# A nanobody against the helical face of a SUI1 domain

An arginine stands out on one helix of the target, a bacterial SUI1 domain-containing protein, offering both a charged tip for hydrogen bonding and a long stem for nonpolar contact. Beside it lies a patch of aromatic and aliphatic side chains. All structures and binding effects described here were computed, and none has been checked by experiment.

Target sequence: MTKLTNGQGWAFVPELAPSAKRNQASPKPKIRSEKRSGKIVTVISGLHTYGTDRLNNIAKELKSLCASGGTVKNGVIEIQGDKTAQIREWFNKNL

Starting nanobody: QVQLQESGGGLVQAGGSLRLSCAASGNSSLFLKEGWYRQAPGKERELVASINIFGRTNYADSVKGRFTISRDNAKNTVYLQMNSLKPEDTAVYYCAAANSVSELDAGGGSEGGAYWGQGTQVTVSS

In silico complex, binder last:
């Protein structure tokens, strides 16, 4: 079925957009912990295309979730401590 | 300063369709979540549909399969496509946006941390 609705069928987007995939999937976060000067920092990358304003708001929510400090630097969110589990759960609920 | 403006409401017969639009002006790049709520006379405001910045959607059970929320990032506009409308869909529909994915949640029209439009009337006649 290449298109349309005609009383029973479902409307169908023409094949020239098989690129349902080409709708560039939303950026996928990458979450890891790093040891820095004896302390652990959780690093969330892969979201830079949202822009600084949205990254700051995401970081604010993650800091509240984790009861931790954090910052946004160079398109990356950094949360103090080893908070990978909490942050992965947050993303699982919101992705 | 952020402002939200709904459009597309009106009178339609049961079984018909409408598409609501919510245009954001000001610094809408702060939003992590947007949605549509409705309030019928004498009832509490309730969630109709929401979409977060990651593309995850949520729908009230009463509208699943009939309504679709979507967002056009280039136009800073959120849409609600309403198909197979029923008289019980009659309400004022409000656009909402929030700087947090946890706002606009289960509280159904919860306050605090959200921006709201002025509302647009949808009336579905039988």
């Amino acid at each position: 079925m290449t298109k349309l609705t005609n009383g029973q069928g479902w409307a169908f987007v023409p094949e020239l957009a098989p690129s349902a995939k080409r709708n560039q999937a939303s950026p996928k976060p990458k979450i890891r912990s790093e040891k820095r000067s004896g302390k652990i920092v959780t690093v969330i990358s892969g979201l830079h295309t949202y822009g600084t304003d949205r990254l700051n708001n995401i970081a604010k929510e993650l800091k509240s979730l984790c009861a931790s400090g954090g910052t946004v630097k160079n398109g990356v969110i950094e949360i103090q401590g080893d908070k990978t589990a909490q942050i992965r759960e947050w993303f699982n609920k919101n992705l | 300063q952020v402002q939200l403006q709904e459009s597309g409401g009106g009178l339609v017969q049961a079984g018909g369709s409408l598409r609501l639009s919510c245009a954001a002006s000001g610094n809408s790049s702060l939003f992590l979540k947007e949605g549509w709520y409705r309030q019928a006379p004498g009832k509490e405001r309730e969630l109709v549909a929401s979409i977060n910045i990651f593309g995850r959607t949520n729908y009230a059970d009463s509208v699943k399969g009939r309504f679709t929320i979507s967002r056009d990032n280039a136009k800073n506009t959120v849409y609600l496509q309403m198909n197979s409308l029923k008289p019980e869909d009659t309400a004022v529909y409000y656009c909402a946006a929030a700087n947090s994915v946890s706002e606009l949640d289960a509280g159904g029209g919860s306050e605090g941390g959200a921006y709201w439009g002025q509302g647009t009337q949808v009336t579905v006649s039988s």

Residues are numbered sequentially along each chain, without an antibody numbering scheme. In the starting model, the binder's CDR1 loop lay against that arginine, target Arg54. CDR2 covered the nonpolar patch and the end of the target chain, and CDR3 reached target Glu61. Each variant was made from and compared with the template, the best design up to that point.

## CDR2 and the nonpolar patch

The first swap was binder arginine 56 to tyrosine, in CDR2. The arginine had rested against target Lys93, Asn94 and Leu95 and hydrogen-bonded to the backbone of Lys93 and Leu95. The variant was expected to reduce affinity and was dropped. In a shifted pose, tyrosine still touched Asn94 and Leu95 but made no hydrogen bonds. A rigid ring may have fitted the chain end less well than a flexible side chain.

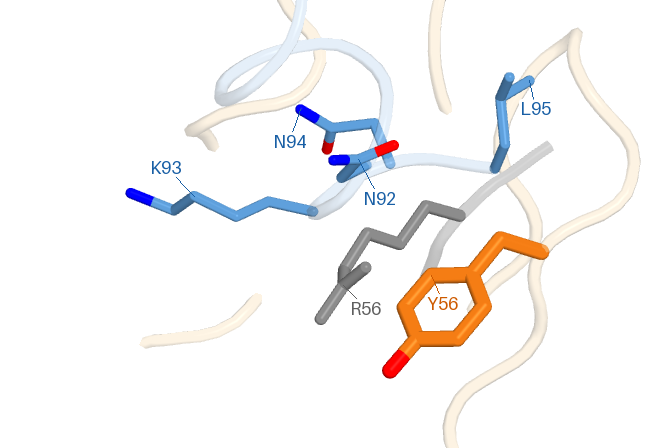
Binder arginine 56 to tyrosine near target Asn92, Lys93, Asn94 and Leu95, with the old side chain gray, the new one orange and target residues blue. Here and below, any dashes link polar atoms that lie close in one sampled model; only those that persist from model to model count as bonds in the text.

Next, binder leucine 32 to isoleucine was paired with isoleucine 53 to tryptophan. Leu32 had lain against target Arg54, Asn57 and Ile58, and Ile53 against Tyr50 and Arg54. Together the swaps were expected to reduce affinity sharply. No reliable model of the complex emerged. Earlier branching at position 32 or extra bulk at 53 could have disturbed the fit around Arg54, but their effects could not be separated.

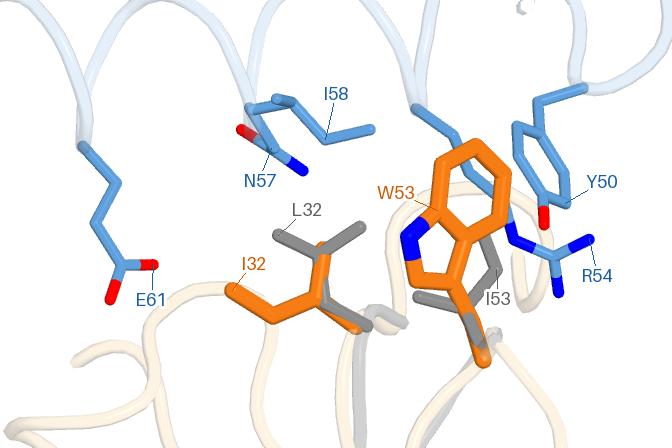
Binder leucine 32 to isoleucine and isoleucine 53 to tryptophan, overlaid on the template's pose, near target Tyr50, Arg54, Asn57 and Ile58.

Binder phenylalanine 54 to alanine removed a ring that had nestled among target Tyr50, Ile58, Trp90, Phe91, Asn94 and Leu95. This was expected to reduce affinity. The nanobody adopted a different pose, in which alanine kept the position's backbone hydrogen bond to target Ser26 but lay against only Leu95. A methyl group presumably could not fill the greasy hollow that the ring had occupied.

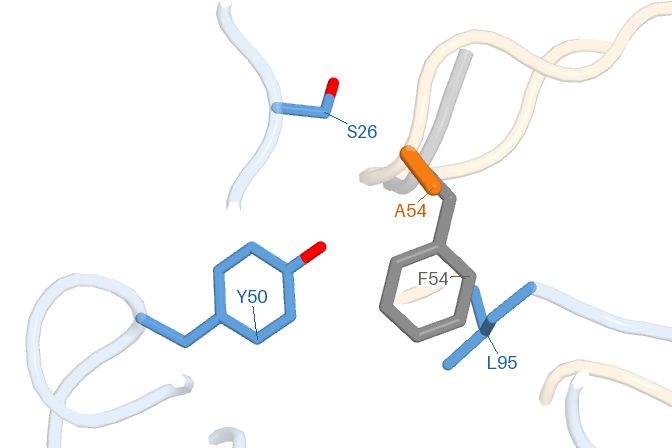
Binder phenylalanine 54 to alanine, with the old binder overlaid on the new pose, near target Ser26, Tyr50 and Leu95.

Another variant combined binder phenylalanine 54 to isoleucine, in that same hollow, with leucine 32 to phenylalanine, beside target Arg54, Asn57 and Ile58. A large reduction in affinity was expected, and the binder could not be placed with confidence. Both positions stayed hydrophobic, which suggested that shape mattered as well as greasiness, although either swap could have been responsible.

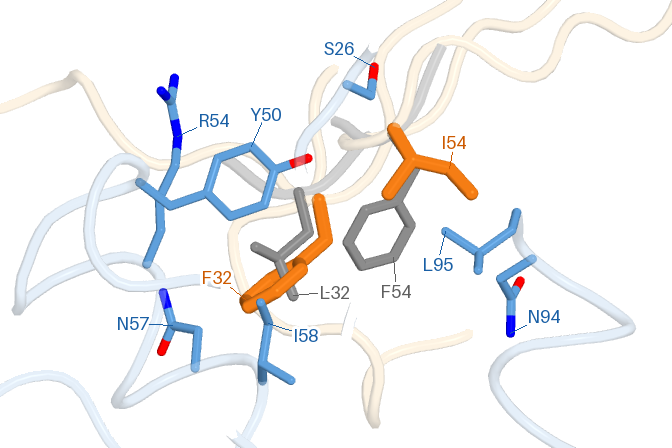
Binder leucine 32 to phenylalanine and phenylalanine 54 to isoleucine, overlaid on the template's pose, near target Tyr50, Arg54, Ile58 and Leu95.

Binder arginine 56 to tryptophan again replaced the side chain lying along target Lys93 to Leu95. It was expected to reduce affinity greatly, so the starting design remained the template. With no dependable pose, there were no contacts to inspect, but the result fitted the idea that bulky rings sat poorly here.

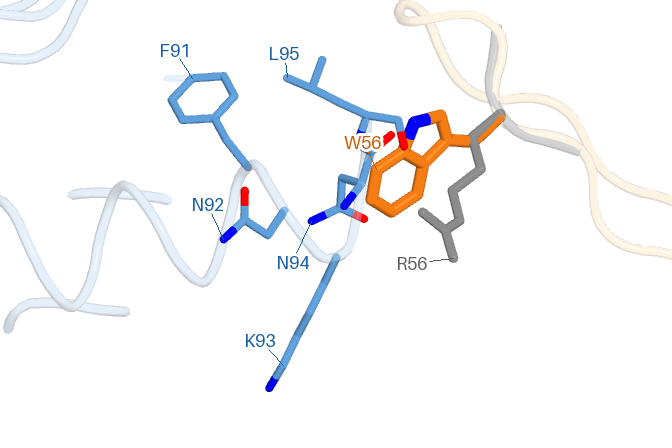
Binder arginine 56 to tryptophan, overlaid on the template's pose, near target Phe91 to Leu95.

## The polar rim of the site

In CDR3, binder asparagine 99 to tyrosine altered a residue that had only grazed target Asn57. Affinity was expected to stay about the same, and the swap was not kept. The pose moved, and the tyrosine merely brushed Asn57 and Glu61. The larger side chain apparently found little to bury itself against.

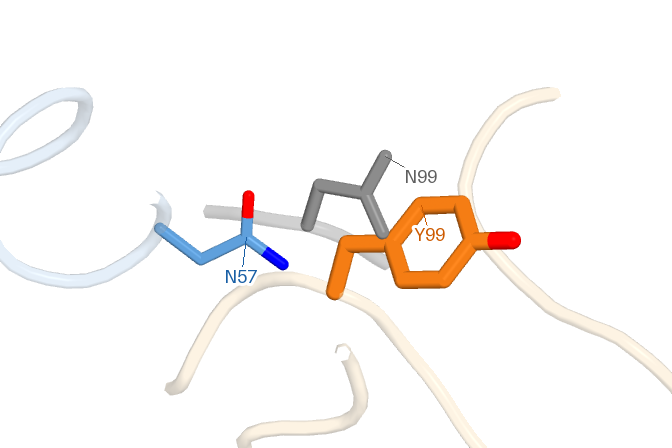
Binder asparagine 99 to tyrosine beside target Asn57.

Binder asparagine 52 to serine shortened a CDR2 side chain that had hydrogen-bonded to the backbone of target Asn94. This modest change was expected to reduce affinity severely. Serine bonded instead to the backbone of Leu95 and leaned on that residue. As the pose shifted, binder Phe54 gained target Leu47 but lost Ile58, Trp90 and Asn94. The reach of Asn52 had probably held the loop where the ring could seat fully.

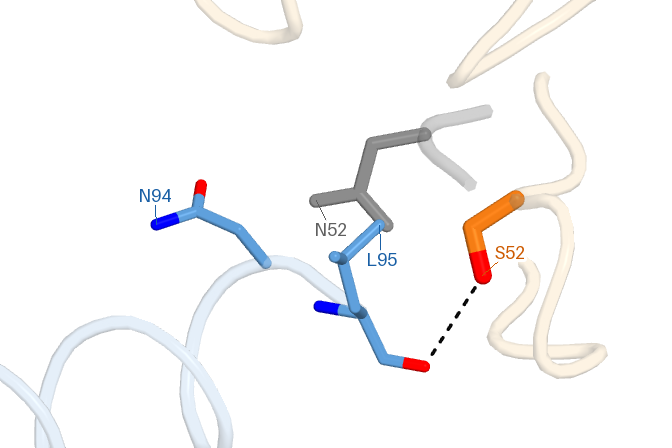
Binder asparagine 52 to serine near target Asn94 and Leu95.

Binder arginine 56 to glutamate reversed the charge facing the backbone of target Lys93 and Leu95. The expected result was a steep reduction in affinity, with no trustworthy pose. Glutamate cannot donate hydrogen bonds to backbone oxygens, and it may also have been repelled by the terminal carboxylate of Leu95, the last residue of the modeled chain.

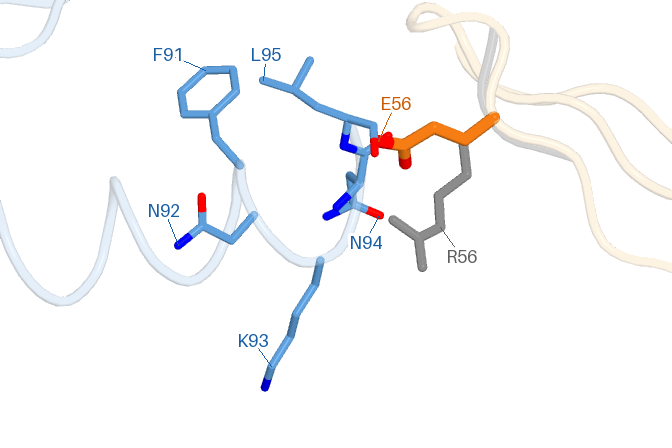
Binder arginine 56 to glutamate, overlaid on the template's pose, near target Phe91 to Leu95.

In CDR1, binder serine 29 to aspartate came with phenylalanine 31 to isoleucine. Ser29 had hydrogen-bonded to target Asp53, and both residues had bonded to target Arg54 through their backbones. The pair was expected to leave affinity essentially unchanged and was set aside. In the shifted pose, both positions still made backbone bonds to Arg54, and binder Ser28 added another. Asp29 formed a salt bridge with Arg54 but lost the bond to Asp53, so gains and losses may have canceled.

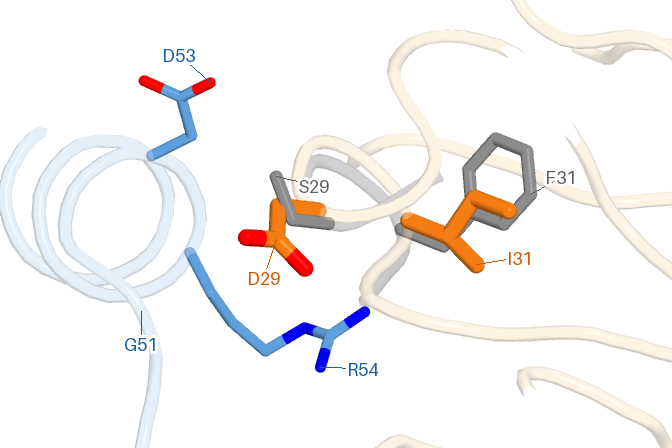
Binder serine 29 to aspartate and phenylalanine 31 to isoleucine, with the old binder overlaid on the new pose, near target Asp53 and Arg54.

Binder valine 101 to lysine changed a CDR3 residue that had sat against target Trp90 and Asn94 while its backbone bonded to Glu61. The swap was expected to reduce affinity drastically, and the starting design again stayed as the template. No convincing complex was obtained. Even with an acidic residue nearby, a long, charged side chain was probably a poor substitute for a compact nonpolar one against the tryptophan.

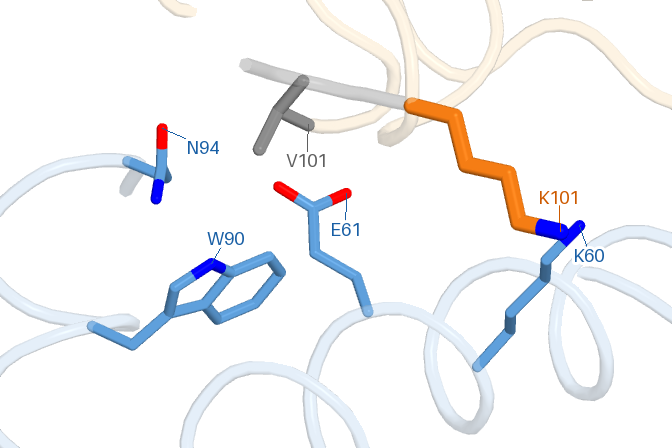
Binder valine 101 to lysine, overlaid on the template's pose, near target Glu61, Trp90 and Asn94.

## CDR1 and CDR3 along the Asp53 to Glu61 helix

Binder leucine 30 to serine replaced a CDR1 residue that had touched target Asp53 and bonded through its backbone to Asn57. This variant was expected to enhance affinity, and it became the template. Serine preserved both interactions, while the pose shifted and binder Asn99 settled against Asn57. A small polar side chain may have suited this polar stretch better than leucine, letting the loops sit closer.

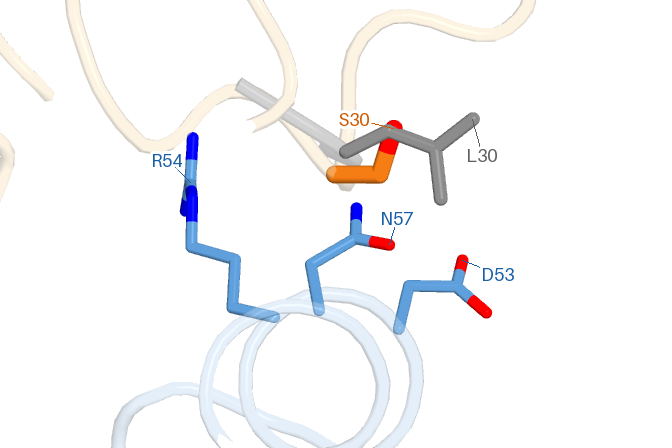
Binder leucine 30 to serine near target Asp53, Arg54 and Asn57.

The next variant joined binder serine 30 to leucine, a reversion beside target Asp53 and Asn57, with valine 101 to glutamate, at the contact with Glu61, Trp90 and Asn94. Affinity was expected to be much reduced, and Ser30 and Val101 were retained. Leu30 kept the position's contacts, but Glu101 touched only Asn94. In the altered pose, binder Leu32 lost target Arg54 and binder Asn99 drew back from Asn57. The reversion probably cost something, and an acid near Glu61 and Trp90 plausibly added to the damage.

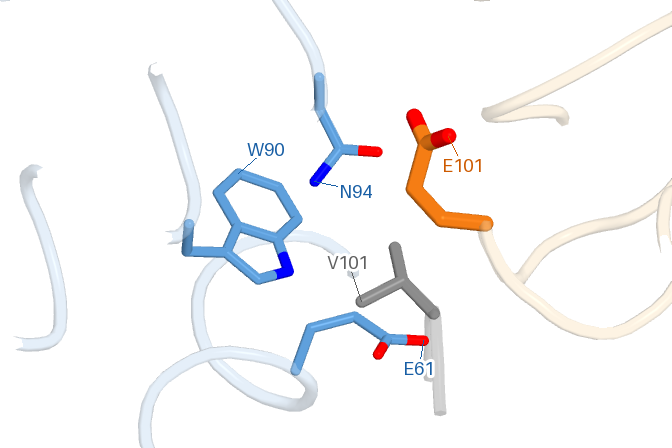
Binder valine 101 to glutamate near target Glu61, Trp90 and Asn94.

## The target's chain end and the edges of the loops

Binder arginine 56 to lysine kept a positive charge where the arginine had bonded to the backbone of target Lys93 and Leu95. No real change in affinity was expected, and arginine stayed. The pose shifted, but lysine retained the bond to Lys93 and still lay against Asn94 and Leu95. A flexible basic side chain seemed an adequate replacement.

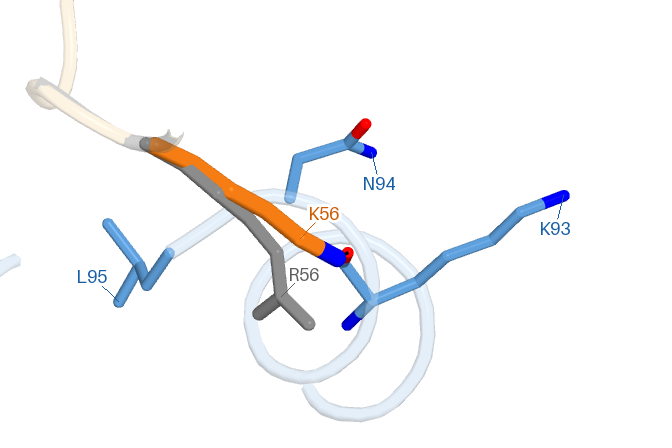
Binder arginine 56 to lysine, with the old binder overlaid on the new pose, near target Lys93, Asn94 and Leu95.

Binder arginine 56 to leucine, at the same chain end, was then combined with serine 29 to threonine, where the serine had hydrogen-bonded to target Asp53. The expected affinity was similar to the template's, and neither swap was adopted. In a shifted pose, threonine kept the bond to Asp53, while leucine touched Asn94 and Leu95 without hydrogen bonding. Unless threonine masked a loss, the arginine's charge and bonds were dispensable. Tyrosine had made the same contacts as leucine and fared worse, so contacts alone did not explain the difference.

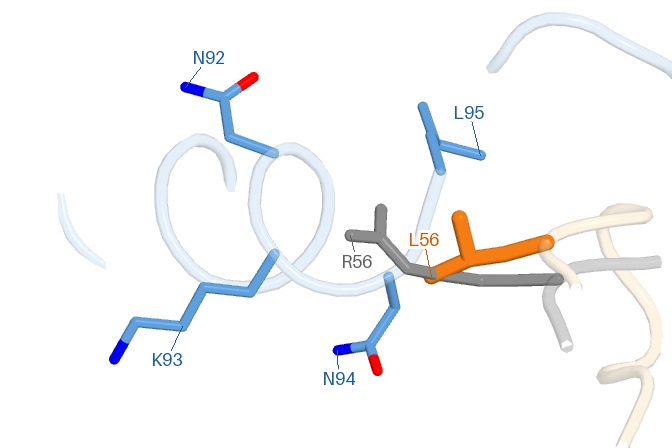
Binder arginine 56 to leucine near target Asn92, Lys93, Asn94 and Leu95.

Binder asparagine 99 to aspartate put a negative charge on a residue now resting against target Asn57. Its expected effect on affinity was negligible, and it was not carried forward. Aspartate made only glancing contact with Asn57. As with tyrosine earlier, the result suggested that this side chain contributed little.

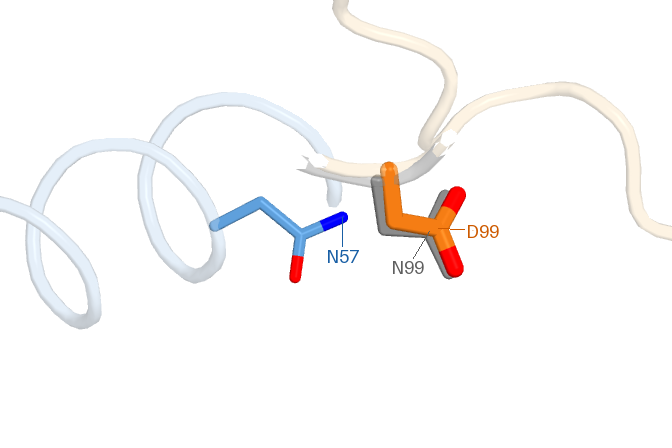
Binder asparagine 99 to aspartate beside target Asn57.

Binder phenylalanine 31 to leucine altered a residue whose link to the target was a backbone hydrogen bond to Arg54. This was expected to neither enhance nor reduce affinity appreciably, so the template stood. The bond survived a shift in pose, presumably because it did not depend on the ring.

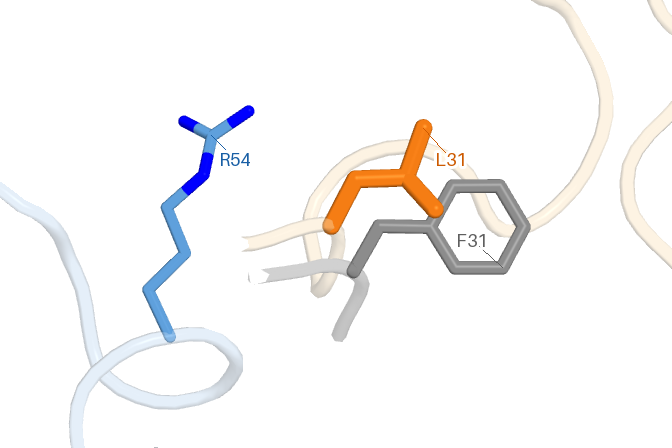
Binder phenylalanine 31 to leucine beside target Arg54.

Binder phenylalanine 31 to isoleucine, at that same backbone link, was paired with alanine 98 to glycine, in a CDR3 residue that had no consistent target contact. The combination was expected to enhance affinity, and both swaps were kept. Ile31 maintained the bond to Arg54, and Gly98 had no consistent contact either. As the pose shifted, binder Ser29 came to rest against target Asp53, and binder Ser102 gained a backbone bond to Glu61. Binder Phe54 traded its bond to target Ser26 for contact with Pro27. The benefit was probably indirect, perhaps through loop shape, and could not be assigned to either swap alone.

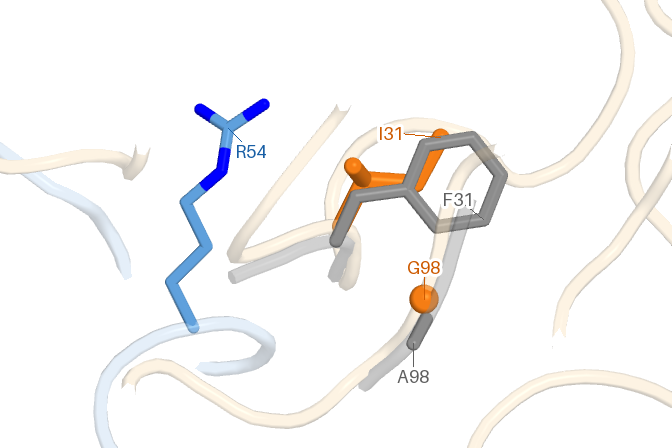
Binder phenylalanine 31 to isoleucine and alanine 98 to glycine, with target Arg54.

## The whole interface

That variant was the best design overall. It carried leucine 30 to serine, phenylalanine 31 to isoleucine and alanine 98 to glycine. Its interface was modeled with confidence, and it was expected to enhance affinity greatly over the starting nanobody.

Final nanobody: QVQLQESGGGLVQAGGSLRLSCAASGNSSSILKEGWYRQAPGKERELVASINIFGRTNYADSVKGRFTISRDNAKNTVYLQMNSLKPEDTAVYYCAAGNSVSELDAGGGSEGGAYWGQGTQVTVSS

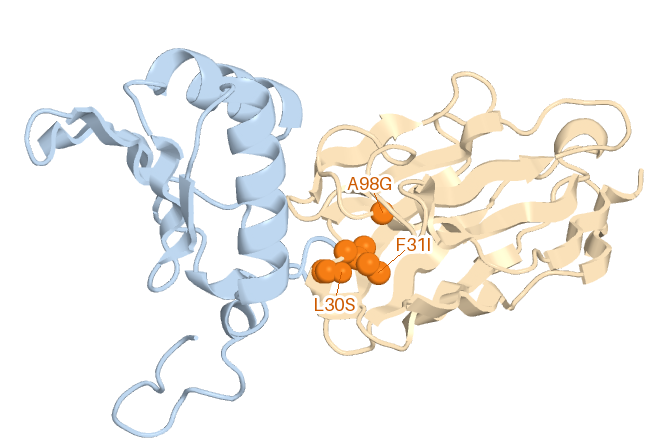
The final complex, with the target pale blue, the binder pale orange and the side chains that differ from the start as orange spheres.

The predictions favored a nonpolar core held in place by hydrogen bonds. At its center, an aromatic ring at binder position 54 filled the hollow formed by target Tyr50, Ile58, Trp90, Phe91 and Leu95, apparently positioned by binder Asn52. A compact hydrophobic residue at binder position 101 covered target Trp90, with binder Ser100 and Ser102 bonding to Glu61. Binder Leu32 and Ile53 flanked target Arg54 and seemed best left alone, though they were only changed in paired swaps.

In CDR1, the models favored backbone bonds to target Arg54 and Asn57, a small polar residue at position 30, and isoleucine at 31 together with glycine at 98 in CDR3. Binder positions 29 and 99 appeared tolerant, and position 56 accepted arginine, lysine and probably leucine. The predictions argued against aromatic or acidic side chains at 56, charged ones at 101, a shorter one at 52, and loss of the ring at 54.